The target is an Activator of Hsp90 ATPase homologue 1/2-like C-terminal domain-containing protein from Acidobacteriota.

Target sequence: MRFDVTRSATLQIKIESDAAHIFEYLSDATKLSLWFPDQAVFEPQIGGRYHFRWKETAGLWSGVVTDFVRGSTLAFTWRPPDEPYETNVRFRLIPQSSETVVELTHSGFTSSGSLDKAIEAWRFYLQNLKSVMEEATDLRGRSNKRRSPAPVRPRRQRKAKA

Starting nanobody binder, numbered sequentially along the chain: QVQLVESGGGLVQAGDSLRLSCAASGRTSSTLQYAWFRQAPGKEREFVAAIRLVDGSTYYADSVRGRFTISKDNAKNTVNLRMNSLKSEDTAIYYCAALVEVIVPLSVNPDDVDYWGQGTQVTVSS

Computed backbone of the complex, before any changes:
């Protein structure tokens, strides 16, 4: 039967590191917390579960690892706190000599507004991954007035009491 | 860290062809996409064409599809825009752009550009 068309985006950034090293930053809870969530629990295997927390937001982002090829591919479902549906995140690492292209695809969005916010968030966090790995500099919470965005999370529809 | 220098602009007549070049120098290794944008008098800067370096795929604005061709010369580190069947509507300053990120489906927002060239004028007289 016919269903709503879903939307996706793919983002790429190049990092001066090998794919195996970058994959550790995608799949190890301690290394994830250096650039992405403030706190992470992550089981690095297909069927593994994860929970991410950002200090300035309520609740946990969570999901299940759906693809895992060490040094190459990581995919997982993505459910923000209090959201009625999940989306899908896929990382693919493309080695290019001494560098690696990090490709992120986030799919399953039902609106362009949600996708646009996800793109903005992922642009920041991919840039932060690059900054942490290449320059040992964490961009989250820097003192300029622009604050780190929360990861992909369309706010719940306006609630009467919100 | 990336410098972009355009050349090849000028005055031509409708129906003519013109080739723009963009020389890229500096720390270009992080660049994943080159693009051309243009800005006509009184209008916002708009996307023209892009080339994605990972696989060489190209993208065009609807207004130029079939008439313009973007290409990358890796030996010279130049990005070229061949413009055929020029129209007066193509009159604009043309800007070379470099992006250290790629967004698909193609995001053509000028705010995504990391480095701009200074621009080269193309004027198409009828």

The structures and binding outcomes here are all predictions, with no experimental measurements behind them.

Problem. Step 1 mutates the binder's leucine 32 to methionine and isoleucine 103 to proline. Leu32 (CDR1) lies against the target's strand at Gln12, Ile13 and Lys14, and Ile103 (CDR3) against its helix at Ile119 and Arg123. Does the variant retain less predicted affinity than the parent sequence, the best design so far?

Solution. Yes, it retains less, and has no reliable pose. Proline lacks a backbone NH and may distort the neighbouring residues that pair with the target's strand, though methionine could also be responsible.

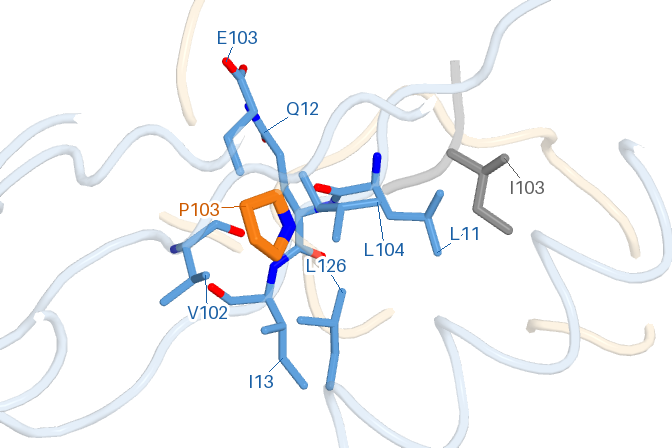
Isoleucine 103 to proline, overlaid on the parent's pose near target Leu11, Gln12 and Ile13, with old side chains gray, new ones orange and target residues blue. Here and below, any dashes link polar atoms that lie close in one sampled model; only those that persist from model to model count as bonds in the text.

Problem. Step 2 changes serine 29 to glycine, leucine 32 to phenylalanine, isoleucine 103 to tyrosine and aspartate 112 to glutamate. Besides the two packing residues, this affects Ser29 (CDR1), which makes a backbone hydrogen bond with target Lys14, and Asp112 (CDR3), salt-bridged to target Arg123. What would you anticipate for predicted binding?

Solution. A decline, with the binder's placement uncertain. Aromatic rings may be too bulky here, but no mutation is tested alone.

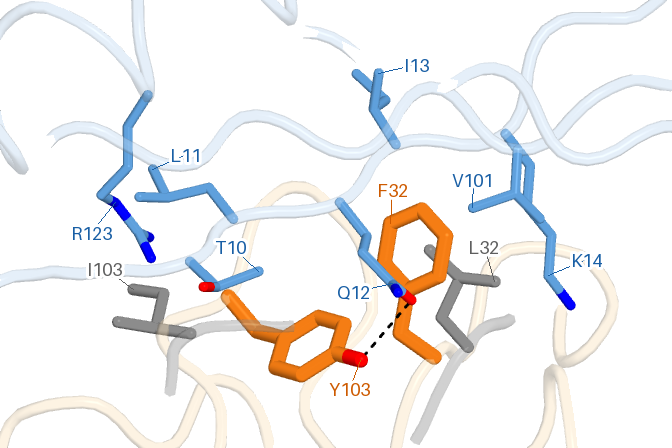
Leucine 32 to phenylalanine and isoleucine 103 to tyrosine, with target Thr10 to Lys14 and Arg123.

Problem. Step 3 takes isoleucine 103 to asparagine and aspartate 112 to methionine. Both original residues touch the target's Arg123. Does this bring about stronger predicted binding?

Solution. No, binding weakens, and no dependable complex emerges. Losing a hydrophobic contact and a charge pair together is a plausible cause.

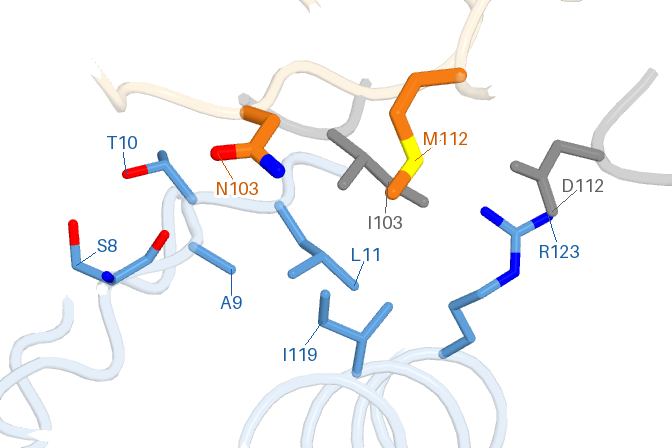
Isoleucine 103 to asparagine and aspartate 112 to methionine, with target Leu11, Ile119 and Arg123.

Problem. Step 4 changes aspartate 111 to serine and aspartate 112 to serine in CDR3. Only Asp112 has a steady target contact, its salt bridge. Is less affinity predicted than for the parent sequence?

Solution. Yes, and the docking becomes uncertain. Removing two negative charges may lessen the attraction to target Arg123 with nothing to compensate.

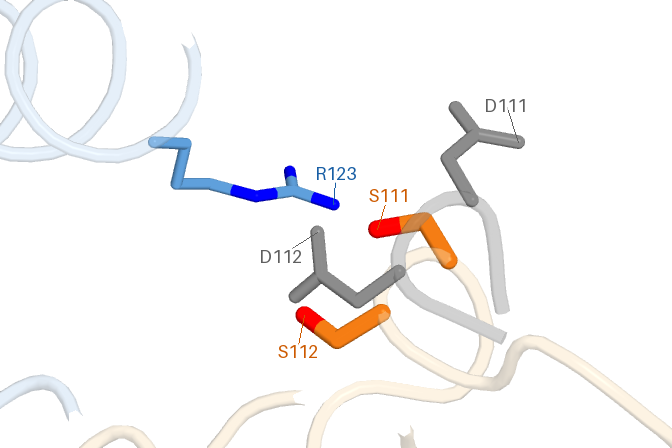
Aspartate 111 to serine and aspartate 112 to serine, with target Arg123.

Problem. Step 5 makes serine 29 to isoleucine and glutamate 101 to arginine. Ser29 bonds to target Lys14, while Glu101 (CDR3) forms another salt bridge with target Arg123. What outcome would you expect from the prediction?

Solution. A decline, without a trustworthy pose. The new arginine would probably repel Arg123, although Ile29 may contribute.

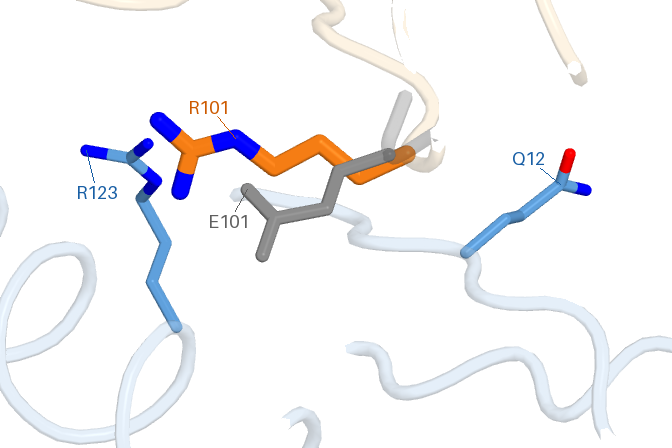
Glutamate 101 to arginine, overlaid on the parent's pose beside target Gln12 and Arg123.

Problem. Step 6 changes leucine 32 to isoleucine and arginine 52 to tyrosine. Leu32 rests on the target's strand, and Arg52 (CDR2) only grazes Gln12 there. Does stronger modelled binding result?

Solution. No, it roughly matches the parent sequence, which is kept. Ile32 contacts target Gln12 and Val101, and Tyr52 packs and hydrogen-bonds with Gln12. The binder's Arg27 gains salt bridges to target Glu134 and Glu135, and Ser29 bonds to target Glu16, but Ile103 loses its packing against Arg123. Gains and losses may cancel.

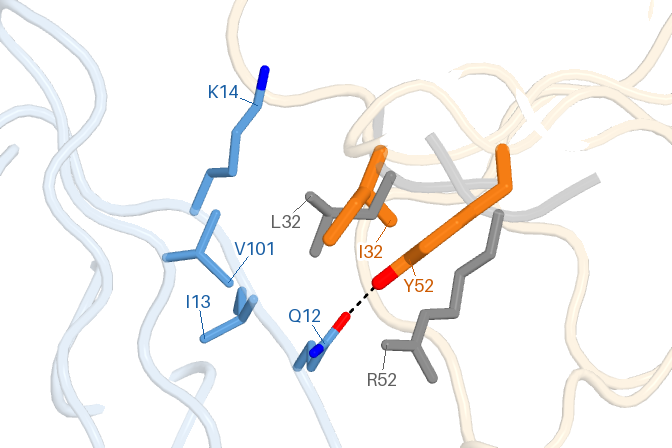
Leucine 32 to isoleucine and arginine 52 to tyrosine, with target Gln12, Ile13, Lys14 and Val101.

Problem. Step 7 introduces serine 30 to tyrosine and proline 105 to lysine. Ser30 (CDR1) brushes target Lys14 and Lys130, and Pro105 (CDR3) brushes target Ser8 and Ala9. Does the variant retain less computed affinity?

Solution. Yes, and its position is unresolved. Such light contacts explain little, though tyrosine might crowd the site.

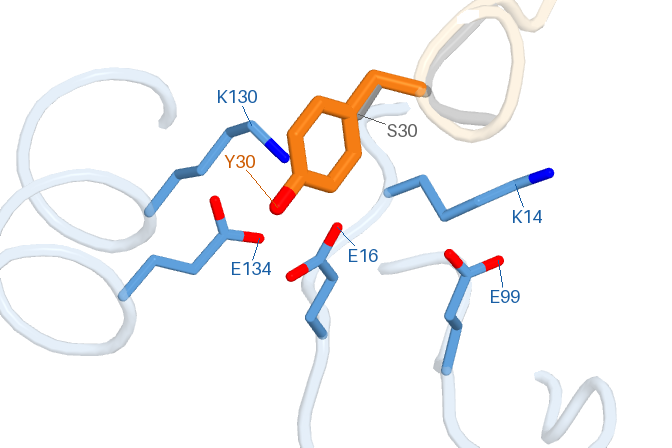
Serine 30 to tyrosine, overlaid on the parent's pose near target Lys14, Glu16 and Lys130.

Problem. Step 8 changes threonine 31 to serine in CDR1 and arginine 52 to serine. The old residues lie just within reach of target Lys14 and Gln12, respectively. What do you anticipate for modelled binding?

Solution. A decline, with no settled pose. The contacts do not account for it.

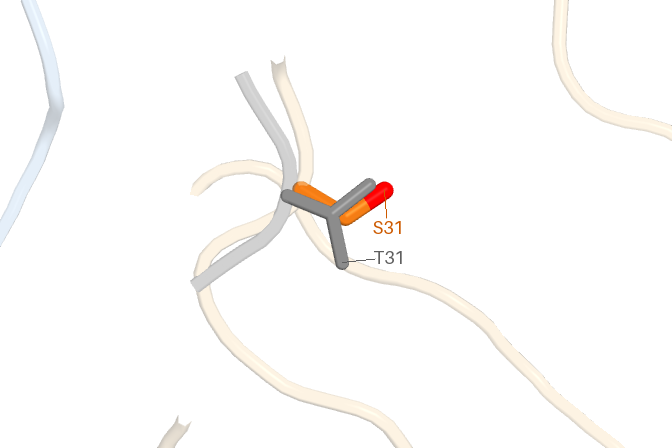
Threonine 31 to serine, with no target residue close enough to be drawn.

Problem. Step 9 combines serine 30 to isoleucine, valine 100 to proline, aspartate 111 to glutamate and aspartate 112 to histidine. Ser30 and Val100 (CDR3) skim the target around Lys14, Asp111 has no steady partner, and Asp112 pairs with target Arg123. Is binding predicted to strengthen?

Solution. No, it weakens, and the complex is poorly defined. Proline may bend CDR3 unfavorably, and histidine cannot supply the lost negative charge.

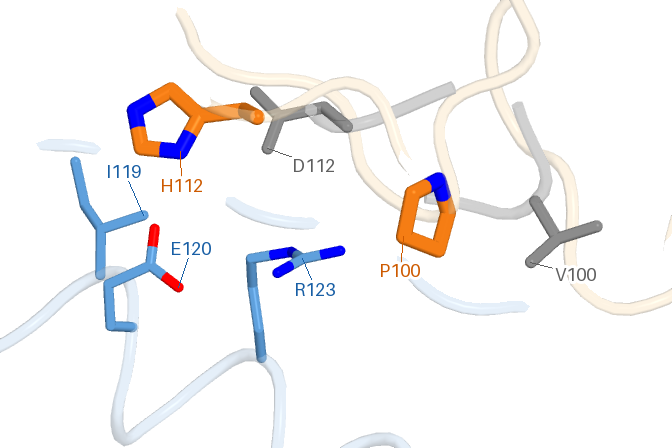
Aspartate 112 to histidine and valine 100 to proline, with target Ile119, Glu120 and Arg123.

Problem. Step 10 makes valine 100 to threonine and valine 102 to leucine. Val100 lightly touches the target's strand, while Val102 (CDR3) lies against target Gln12 and pairs with it backbone to backbone. Is less affinity expected?

Solution. Yes, and no reliable pose remains. Valine's compact, strand-favoring shape may suit that pairing better than leucine, though Thr100 could share the blame.

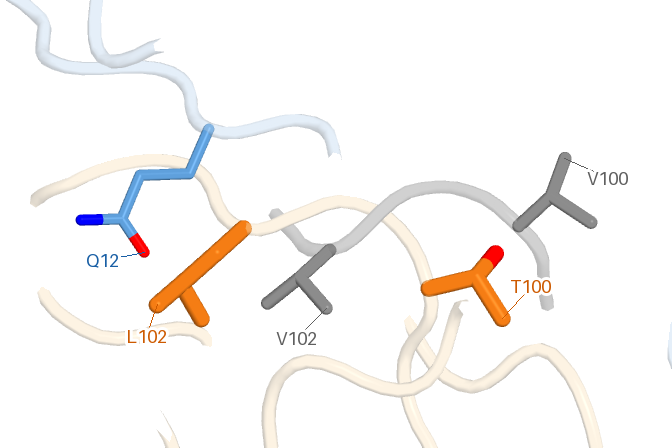
Valine 102 to leucine and valine 100 to threonine, with target Gln12.

Problem. Step 11 changes serine 30 to arginine, leucine 32 to glycine, valine 54 to threonine and valine 102 to isoleucine. Leu32 and Val102 both press on target Gln12. Ser30 has its light contacts, and Val54 (CDR2) grazes target Gln12, Gln96 and Val101. What prediction would you anticipate?

Solution. A decline, with uncertain placement. Glycine removes a packing side chain and arginine adds positive charge near two target lysines, so either could be responsible.

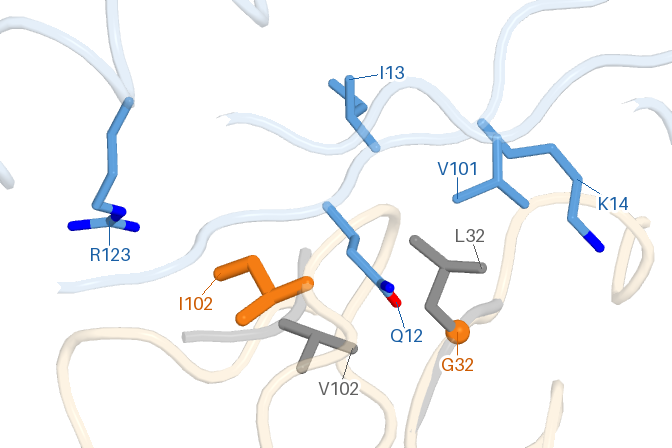
Valine 102 to isoleucine and leucine 32 to glycine, overlaid on the parent's pose near target Gln12, Ile13 and Lys14.

Problem. Step 12 takes glutamate 101 to leucine and aspartate 112 to glutamine, replacing both residues that form salt bridges with target Arg123. Does this bring about stronger predicted binding?

Solution. Yes, far stronger, and the variant becomes the parent sequence. Leu101 nestles against target Leu11, Ile13, Arg123 and Leu126, while Gln112 makes a backbone hydrogen bond with Arg123. Leucine probably suits this largely hydrophobic patch between strand and helix better than a charged group, though the mutations are not separated. The contacts of Arg27, Ser29 and Ile103 shift as in step 6, where no net gain resulted.

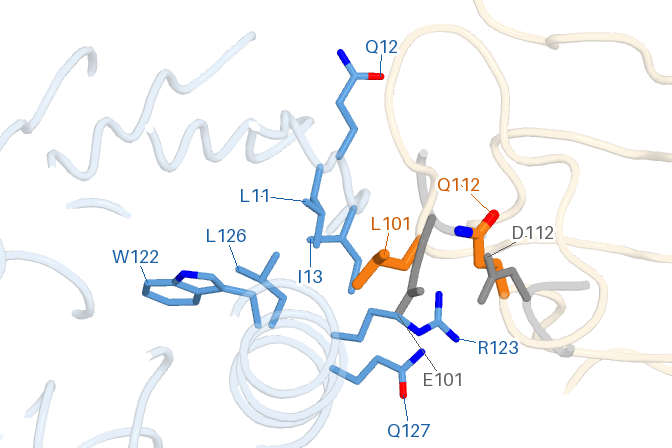
Glutamate 101 to leucine and aspartate 112 to glutamine, with target Leu11, Ile13, Arg123 and Leu126.

Problem. Step 13 makes threonine 31 to valine, leucine 99 to isoleucine, proline 105 to serine and glutamine 112 to aspartate. Thr31 grazes target Lys14, Leu99 and Pro105 in CDR3 have no steady contacts, and Gln112 bonds with target Arg123. Does the variant retain less predicted affinity?

Solution. No, it holds more, and all four mutations carry forward. Asp112 only brushes Arg123, and the other three make no steady contact. The binder's Val54 now packs against target Val101, while Arg52 loses a hydrogen bond to target Gln12. Restored charge or altered loop shape may help, but the contacts leave the cause open.

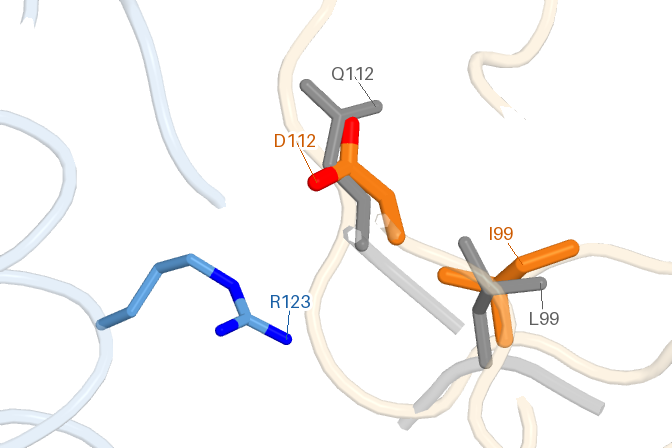
Glutamine 112 to aspartate and leucine 99 to isoleucine, with target Arg123.

Problem. Step 14 changes valine 100 to glutamate and leucine 106 to proline, both in CDR3. Val100 skims target Gln12 and Ile13, and Leu106 has no steady partner. What would you anticipate for computed binding?

Solution. An improvement, giving a new parent sequence. Glu100 also comes lightly against target Lys14 and Lys130, whose positive charges may attract it. Pro106 makes no steady contact but could stiffen the loop.

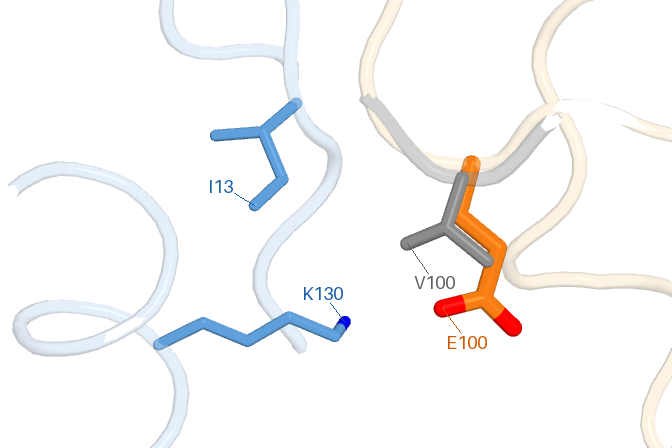
Valine 100 to glutamate, with target Ile13 and Lys130.

Problem. Step 15 makes serine 29 to isoleucine and leucine 32 to aspartate. Ser29 bonds to target Lys14, and Leu32 covers target Gln12, Ile13, Lys14 and Val101. Does stronger predicted binding follow?

Solution. No, it weakens sharply and the pose becomes unreliable, so the parent sequence stays. Burying a charge in place of leucine is probably costly, although Ile29 also appeared in a weaker variant in step 5.

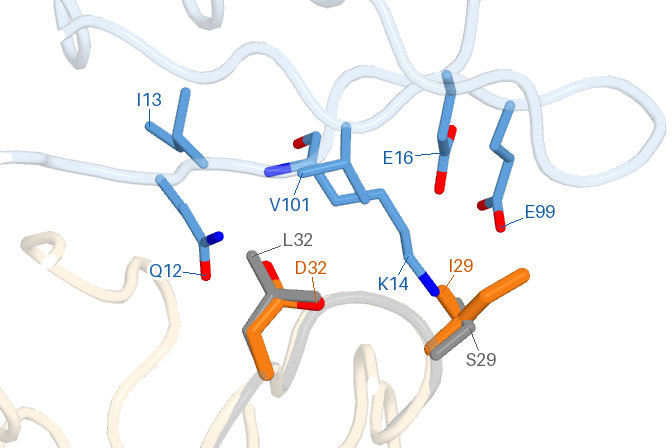
Leucine 32 to aspartate and serine 29 to isoleucine, overlaid on the parent's pose near target Gln12, Lys14 and Val101.

Problem. Step 16 changes serine 30 to arginine and leucine 101 to arginine. Ser30 brushes target Lys14 and Lys130, and Leu101 sits against target Leu11, Ile13, Arg123 and Gln127. Is less affinity predicted?

Solution. Yes, far less, with no dependable pose. Both arginines would approach positive target residues, and Arg101 would also place a charge in the hydrophobic patch.

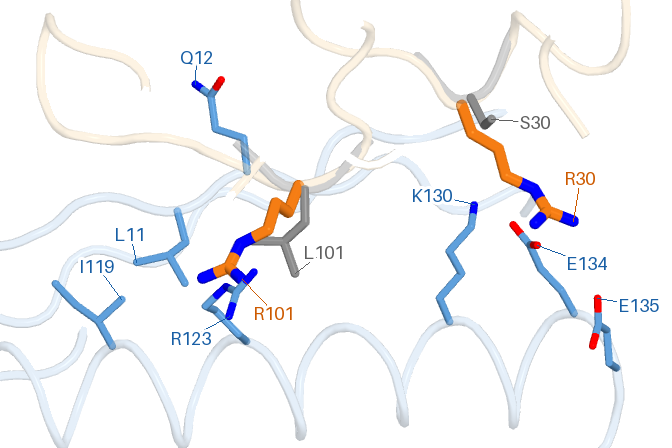
Leucine 101 to arginine and serine 30 to arginine, overlaid on the parent's pose near target Leu11, Arg123 and Lys130.

The best design comes from step 14, with a confidently modelled interface and far stronger predicted binding than the start. It carries Val31, Ile99, Glu100, Leu101, Ser105 and Pro106, with Asp112 restored.

Final sequence: QVQLVESGGGLVQAGDSLRLSCAASGRTSSVLQYAWFRQAPGKEREFVAAIRLVDGSTYYADSVRGRFTISKDNAKNTVNLRMNSLKSEDTAIYYCAAIELVIVSPSVNPDDVDYWGQGTQVTVSS

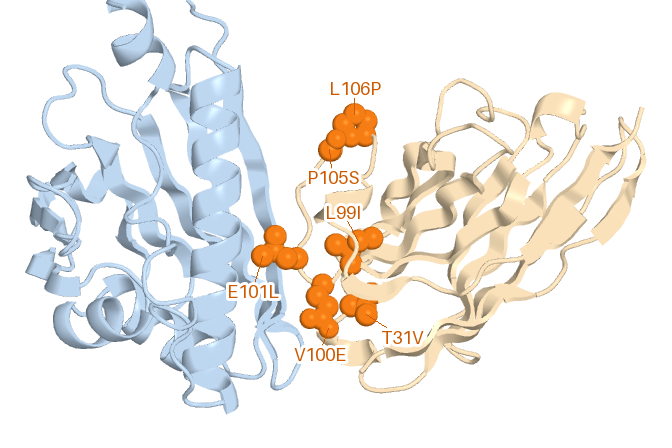
The whole final complex, with the target pale blue, the binder pale orange and side chains that differ from the start as orange spheres.

The predictions favor a binder whose CDR3 pairs with the target's strand, Val102 with Gln12 and Val104 with Thr10. Beside this pairing, they favor aliphatic side chains: Leu101 and Ile103 between target Leu11 and the helix around Arg123, and Leu32, or possibly isoleucine, over target Gln12 and Val101.

Polar groups suit the edges. In the final model, the binder's Ser29 bonds to target Lys14, Asp112 forms a salt bridge with target Arg123, and Arg27 pairs with target Glu16 and Glu134 despite the nearby Lys130. An acid at binder position 100 may also help, while the one at 112 appears dispensable once Leu101 is present.

Mutations were always tested in groups, so individual blame is uncertain. Still, the predictions argue against arginine at binder positions 30 and 101, replacing Ile103, enlarging Val102, or putting a charged, aromatic or very small residue at position 32.